A binder for this site has to cover exposed aromatic and aliphatic side chains while accommodating the acids and bases around them. Burying nonpolar surface is generally favorable, but burying a charge without a partner is costly. The target is a protein containing a LexA repressor DNA-binding domain, from unclassified Candidatus Saccharibacteria, and the site is mostly helical. The binder is a nanobody, numbered sequentially rather than by an antibody scheme.

Target sequence: MNASPQNPRATKKQHELLSFIDGFIKGNGYGPSYREVMRALEYKSVSTVAAHINSLIAKGYLEKTDTSARSLRMAHMPESEQPHSAWLRQALRQKRTTLRTVDTATSREQVAAIDTVARLFDITL

Starting nanobody: EVQLVESGGGVVQPGGSLRLSCVASRIDLSDRIMAWYRQTPGNQRDWLATISRRGGTIYADSVKGRFTVSRDNAKNTVYLQMNSLRPEDTALYYCRDLRGSYWGQGTLVTVSS

In silico complex, binder last:
């Protein structure tokens, strides 16, 4: 079964907010307060934080189990990679980027090899 | 292309200290919110700390009081000062720009006697 529901794409600012919330929850086991979000991401007020969080809940990126900010969770989303695959993607991206700054026959062959490895592991670079 | 390069990792005994650096190229960190993560083999990256543009910081419970994040915008660099290191701090450490999708390559910290 390859088909899974997909959430709408996040804007860069929404990605920033989601990344902080995801990290905070993974690091602490509970959601950040709106004041913690405000401090970390420099929002002007708690009400602005709440509005952005409510928008992300409406878009399906986040959910709450009660009215407390501590109950924020990342909505269930398709997991497209294992932890090792995430590390490998980053390593391949960095090496490919470096090799592309050097335009030789050897570096072009090495980029092609990286692209082949990515394809074999279903990694999007 | 934007690059984030972590450095300063190494082998240290329990109780020791290390200072990690994250240097950016082709991106001005002064207007970015930056974070540190770490990863052990077979696990997802664990968030450790975030530092805002104005220097506001938030830490994971597991590192509060031991780790300090700071920034030096003139050097386009973010730092992670790690004190009172424990064997469970052994990991590959990454910095990240939270707005974008830019990750560093990671720098390895090994805490062992």
């Amino acid at each position: 079964m390859n088909a899974s529901p997909q959430n709408p794409r996040a804007t860069k600012k929404q990605h920033e907010l989601l990344s902080f919330i995801d990290g905070f929850i993974k690091g602490n086991g509970y959601g950040p307060s709106y004041r913690e979000v405000m401090r970390a991401l420099e929002y002007k007020s708690v009400s602005t934080v709440a509005a952005h969080i409510n928008s992300l809940i409406a878009k399906g990126y986040l959910e709450k189990t009660d009215t407390s900010a501590r109950s924020l969770r990342m909505a269930h989303m398709p997991e497209s990679e294992q932890p090792h695959s995430a590390w490998l993607r980053q390593a391949l991206r960095q090496k490919r980027t470096t090799l592309r700054t050097v335009d030789t026959a050897t570096s072009r062959e090495q980029v092609a090899a990286i692209d082949t490895v990515a394809r074999l592991f279903d990694i999007t670079l | 292309e934007v690059q984030l390069v972590e450095s300063g990792g190494g082998v240290v005994q329990p109780g020791g200290s290390l200072r990690l650096s994250c240097v950016a190229s082709r991106i001005d960190l002064s207007d970015r919110i930056m974070a540190w993560y770490r990863q052990t083999p077979g696990n997802q990256r664990d968030w450790l700390a975030t530092i805002s543009r104005r220097g506001g910081t938030i830490y994971a419970d597991s590192v509060k009081g031991r780790f300090t994040v700071s920034r030096d915008n003139a050097k386009n660099t973010v730092y992670l000062q790690m004190n009172s290191l424990r064997p469970e701090d052994t990991a590959l450490y990454y910095c990240r720009d939270l707005r974008g999708s830019y990750w560093g390559q990671g720098t390895l910290v090994t805490v062992s006697s």

Every structure and every verdict on binding here is computed, not measured. All substitutions are in the binder, and each variant is compared with the reference, the best design up to that point.

## Variant 1

Which is predicted to bind more strongly, the reference or a variant with I58L and L98Y? The reference is. Its I58, in CDR2, rests against target F20, F24, E36, R39 and A40, while its L98, in CDR3, also meets F20. The variant cannot be placed reliably, so its contacts are unknown. Reshaping two side chains around the same aromatic ring may spoil the fit.

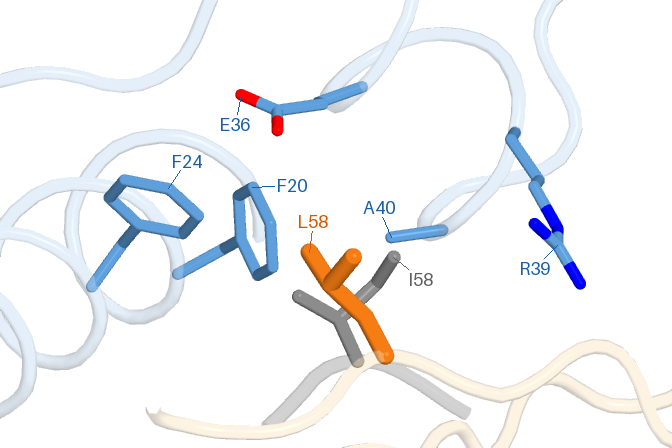
I58L beside target F20, F24, E36, R39 and A40, with the old side chain gray, the new one orange and the target's residues blue. Throughout, dashed lines are the polar contacts of just the one model drawn; the text counts only contacts that most of the models share.

## Variant 2

Do R54S and L98T leave affinity intact? No, predicted affinity drops sharply. In the reference, R54 of CDR2 holds target E42 by a salt bridge and a backbone hydrogen bond, and L98 covers target F20. No dependable pose emerges for the variant. Serine cannot form the salt bridge and threonine offers less nonpolar surface, but their effects cannot be separated.

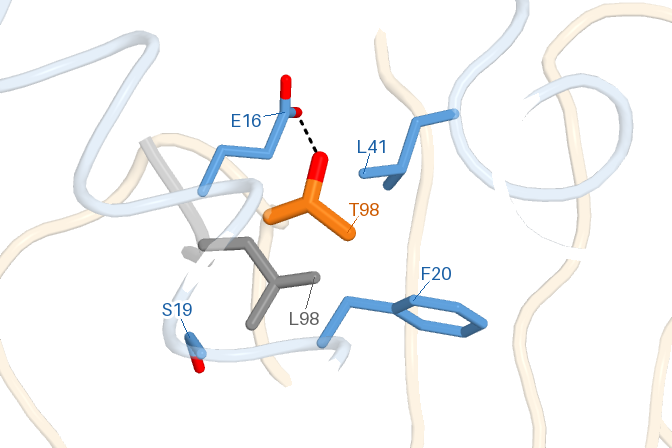
L98T near target E16, S19, F20 and L41.

## Variant 3

How would G56S and S101N change the interaction? They are predicted to strengthen it. Neither original residue has a steady contact. Now S56, in CDR2, grazes target R39, and N101, in CDR3, lies against target H15 and hydrogen-bonds to it. The added polar contact plausibly helps, although binder R54 loses its salt bridge. Both substitutions enter the reference.

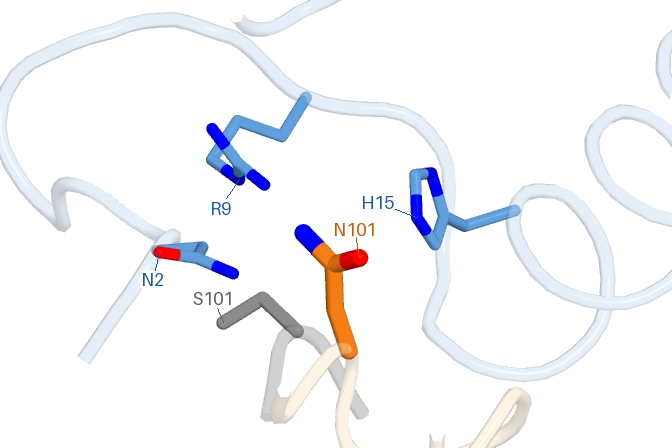
S101N with target N2, R9 and H15, the old binder laid onto the new pose.

## Variant 4

Do R53K and L98Y leave the binder better or worse off? Worse, by prediction. Y98 packs against target E16, S19, F20 and L41, which leucine only brushes, but binder N101 loses its packing on target H15. In CDR2, K53 keeps the backbone hydrogen bond to target E42, gives up arginine's packing there and sits near target K13. Those losses and the like charges may outweigh the tyrosine's extra contact.

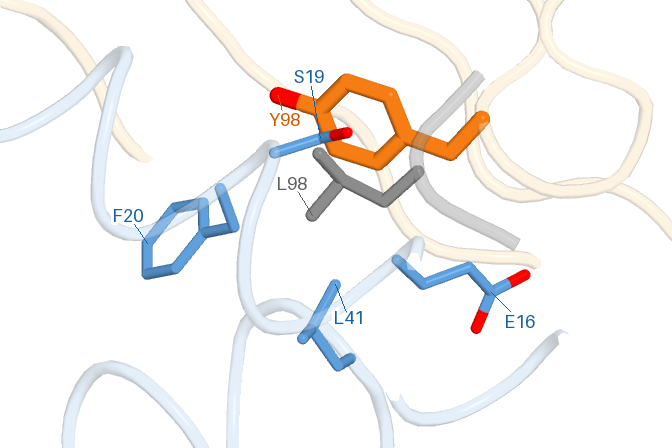
L98Y against target E16, S19, F20 and L41.

## Variant 5

What happens to binding with R32L and R99L? It probably stays level in the model. Position 32, in CDR1, has no steady contact with either side chain. In CDR3, L99 gives up arginine's salt bridge to target E16 but still packs against K12 and E16, and adds H15. Binder R53 now pairs with E16, which may compensate. The reference stands.

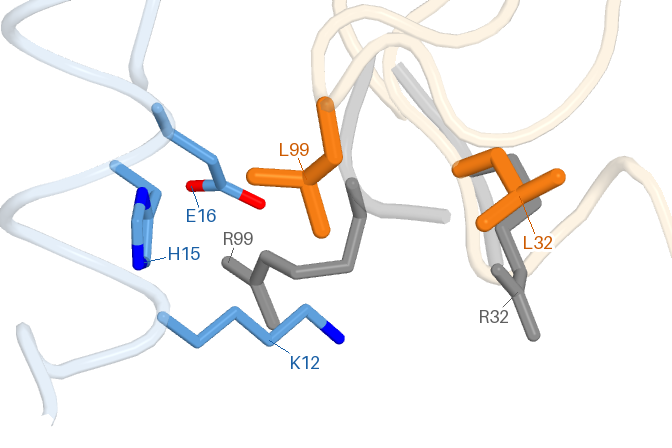
R99L and R32L with target K12, H15 and E16, the old binder laid onto the new pose.

## Variant 6

Are S52I and Y59D likely to reinforce the interaction? No, they are predicted to undermine it severely. In the reference's CDR2, S52 hydrogen-bonds to target E42, and Y59 just reaches target N28. The variant has no trustworthy pose. Isoleucine would put bulk beside a carboxylate without donating a hydrogen bond, though the new charge at 59 could also be responsible.

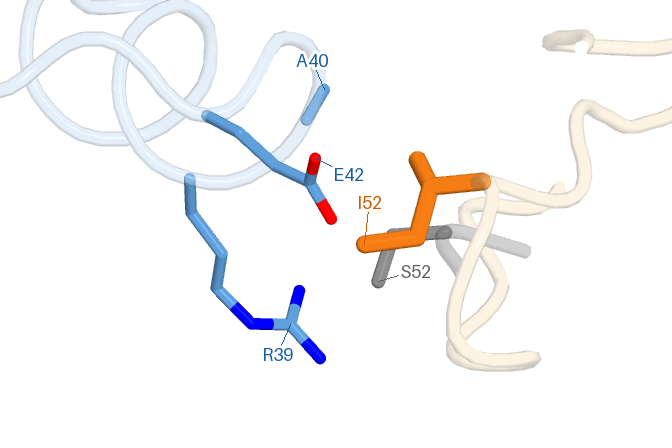
S52I near target R39, A40 and E42.

## Variant 7

Which ranks higher, the reference or a variant with S52Q and R53E? The reference has the stronger predicted binding. Its S52 and R53 both pack against and hydrogen-bond to target E42. The variant adopts a different pose in which neither position holds a steady contact. Glutamine may be too long to replace serine, and glutamate would be expected to repel E42.

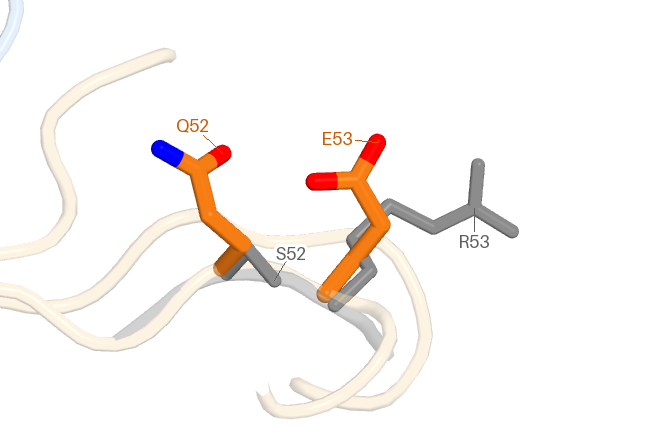
S52Q and R53E, the old binder laid onto the new pose, with no target residue close enough to draw.

## Variant 8

Does affinity survive Y59F and R99L? It does, and is actually predicted to increase. F59 skims target N28 just as tyrosine does. L99 loses the salt bridge but keeps the packing against target K12 and E16, presumably along their aliphatic stems. Together with variant 5, this suggests the charge at 99 is dispensable, but the contacts do not explain the gain. Both substitutions are kept.

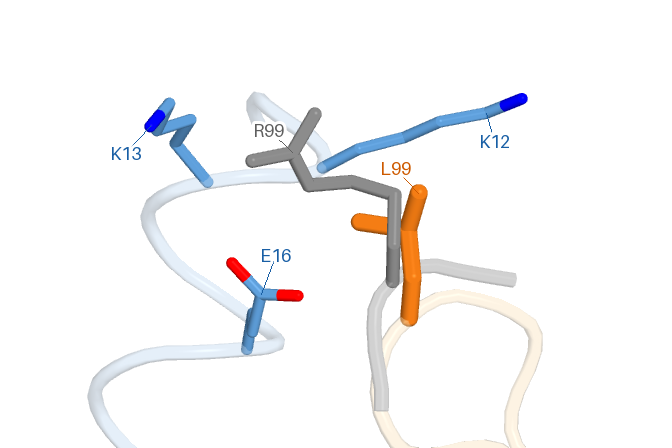
R99L beside target K12, K13 and E16.

## Variant 9

How would R54T and S56N alter binding? The model expects them to strengthen it. T54 preserves arginine's packing and backbone hydrogen bond to target E42 and adds a side-chain hydrogen bond. Where S56 only grazes target R39, N56 packs against it and hydrogen-bonds to both its backbone and side chain. These compact polar groups seem well matched to their partners, and the pair is carried forward.

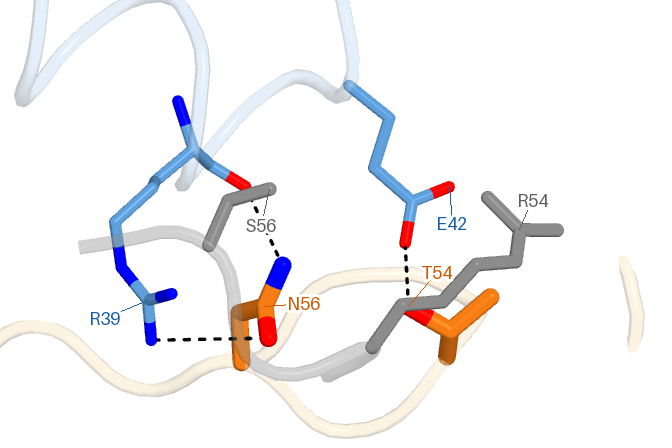
R54T and S56N with target R39 and E42.

## Variant 10

Is binding better or worse with T57S and L98F? The prediction is worse. In CDR2, S57 loses threonine's light touch on target R39. F98 extends leucine's packing from target E16 to S19 and F20. The contacts give no clear reason for the decline, but as in variant 4, an aromatic at 98 adds contact without the variant improving.

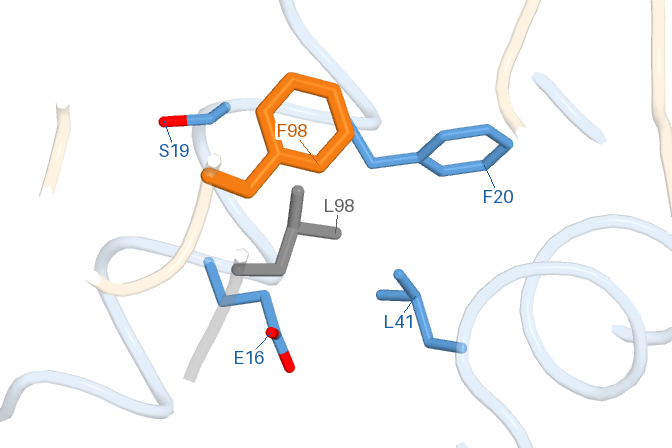
L98F against target E16, S19, F20 and L41.

## Variant 11

What becomes of binding with N56A and L98T? It is predicted to deteriorate greatly, and the pose is uncertain. Alanine cannot reproduce the side-chain hydrogen bonding of N56 to target R39, and threonine shortens the side chain that meets target E16. Both variants containing L98T fare very poorly, but each carries a second substitution.

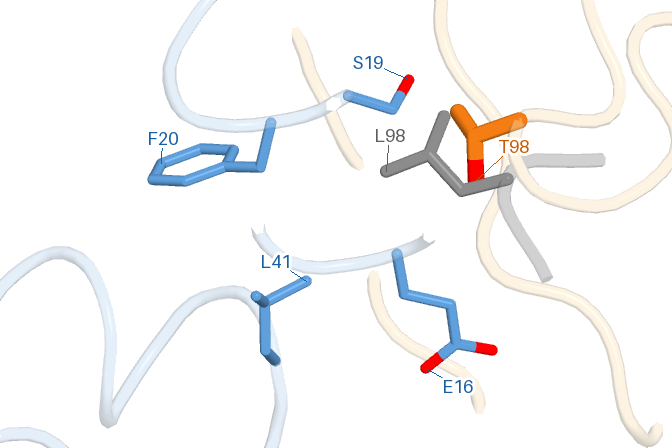
L98T near target E16, S19, F20 and L41.

## Variant 12

Should I58Q and F59W reinforce the interface? No, the computed interaction is much weaker. Q58 retains isoleucine's contacts with target F20 and A40 but trades F24 for E36, while W59 still only skims target N28. Binder N56 also loses its hydrogen bond to the target R39 backbone. A polar amide on a largely nonpolar patch is a plausible cause, though tryptophan's bulk may contribute.

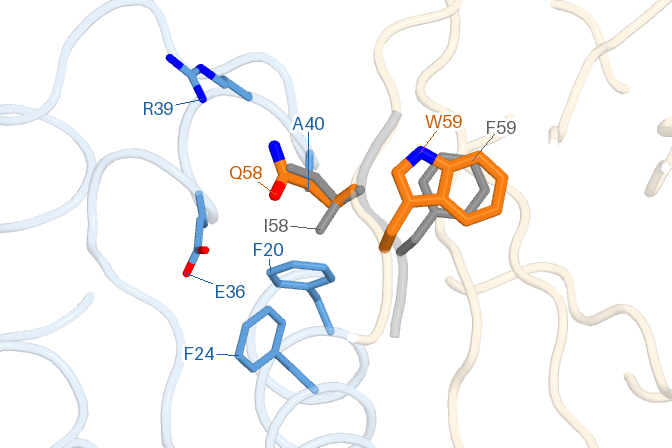
I58Q and F59W with target F20, F24, E36, R39 and A40.

## Variant 13

How does a variant with I33T and I58F rank against the reference? It appears stronger in the prediction. In CDR1, T33 keeps isoleucine's packing on target L41 and adds a hydrogen bond to the A40 backbone. F58 leaves target F24 but spans F20, E36, R39 and A40. The pose shifts, letting the backbone of binder F59 hydrogen-bond to target N28. The hydroxyl, the broad ring or both may account for the gain, and this becomes the reference.

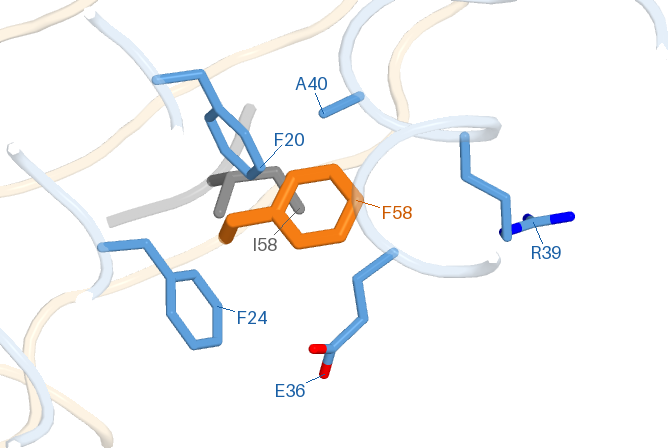
I58F among target F20, F24, E36, R39 and A40.

## Variant 14

Do T50M and T54N preserve affinity? No, computed affinity falls steeply. N54 makes the same kinds of contact with target E42 as threonine. M50, in CDR2, keeps threonine's contact with target F20 and reaches A40, but binder F58 comes off F20 and framework W47 comes off target G27. The longer methionine may crowd its neighbors, although it is not tested alone.

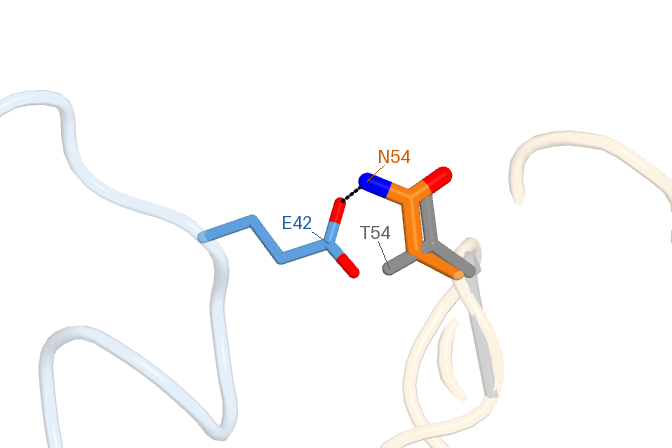
T54N beside target E42, the old binder laid onto the new pose.

## Variant 15

How would T54K and L98R affect the interaction? They are predicted to weaken it greatly, leaving no reliable pose. Lysine removes the hydroxyl that bonds to target E42. Arginine brings a charge where L98 lightly touches target E16, S19, F20 and L41, a partly nonpolar surface. Nearby acids are apparently not enough to make this pair of cations favorable.

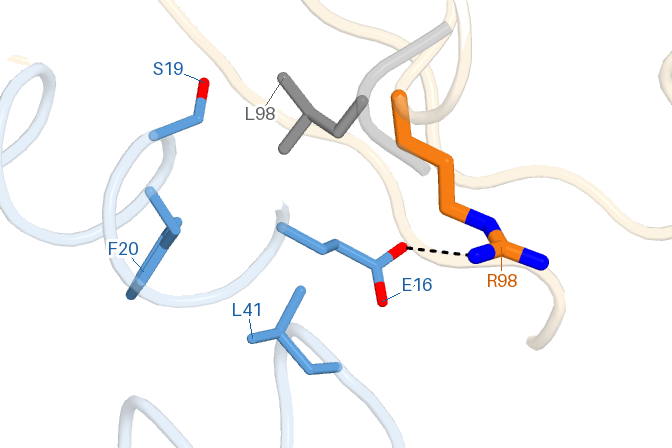
L98R near target E16, S19, F20 and L41.

## Variant 16

Do F58I and F59Y make for better or worse binding? Worse, according to the model. With both starting residues restored, I58 regains target F24 but loses R39, and Y59 lacks phenylalanine's backbone hydrogen bond to target N28. Framework D61 and K64 also lose hydrogen bonds to target G27 and N28, respectively. The two phenylalanines together may seat this edge of the binder more closely.

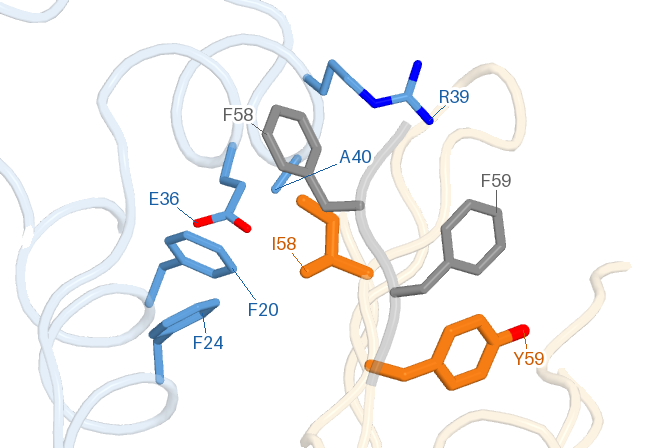
F58I and F59Y with target F20, F24, E36, R39 and A40.

## Variant 17

What happens when the binder carries S52Y and L99W? Predicted binding deteriorates drastically, and the variant cannot be positioned with confidence. In the reference, S52 fits against target A40 and E42, hydrogen-bonding to the latter, and L99 lies along target K12, K13 and E16. Either large ring may be too bulky. All three larger replacements for S52 occur in losing variants, which hints at limited room.

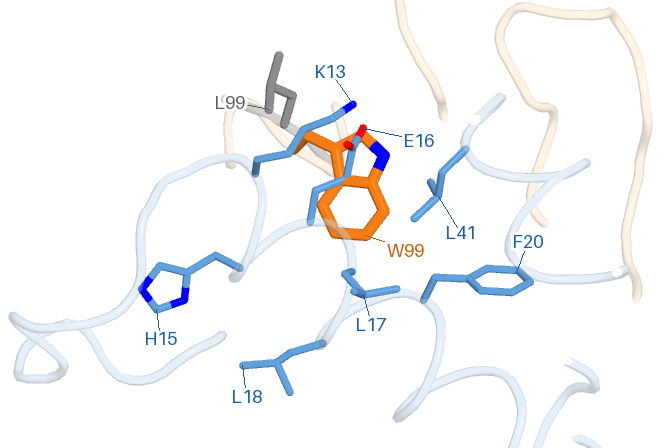
L99W with target K13, H15, E16, L17, L18, F20 and L41, the variant laid onto the earlier design's pose.

## What the target favors

The best design is variant 13, which carries I33T, R54T, G56N, I58F, Y59F, R99L and S101N. It has a confidently modelled interface and is predicted to bind far better than the start.

Final nanobody: EVQLVESGGGVVQPGGSLRLSCVASRIDLSDRTMAWYRQTPGNQRDWLATISRTGNTFFADSVKGRFTVSRDNAKNTVYLQMNSLRPEDTALYYCRDLLGNYWGQGTLVTVSS

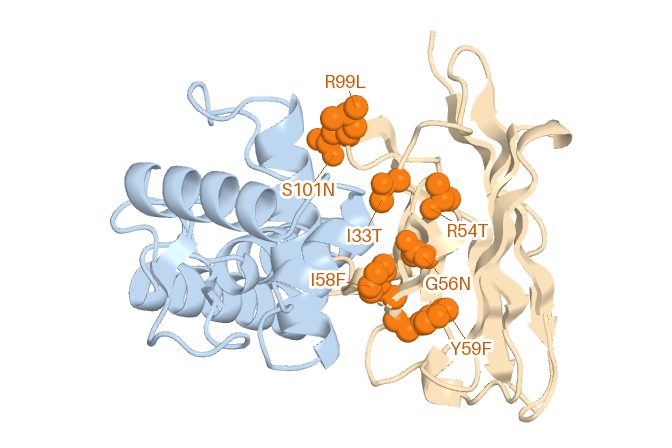
The whole final complex, with the target pale blue, the binder pale orange and side chains that differ from the start as orange spheres.

Because substitutions come in pairs, preferences at single positions remain inferences. The predictions favor a CDR2 that surrounds target E42 with a small hydroxyl at 52, arginine at 53 and threonine at 54, while asparagine at 56 hydrogen-bonds to target R39. Threonine at 33 suits target L41 and the A40 backbone.

Over target F20, they favor phenylalanine at 58 beside a compact threonine at 50. Framework W47 covers target G23, F24 and G27, while binder F59, D61 and K64 hydrogen-bond to target N28. In CDR3, R96 bonds to target S19, and leucine suffices at 99 along target K12, K13 and E16. N101 is retained, though its contact with target H15 does not persist.

The predictions discourage enlarging binder positions 50 and 52, placing an acid at 53 or putting a polar side chain at 58. They also favor keeping leucine at 98, since every variant replacing it ranks lower, even when the new side chain touches more of the target.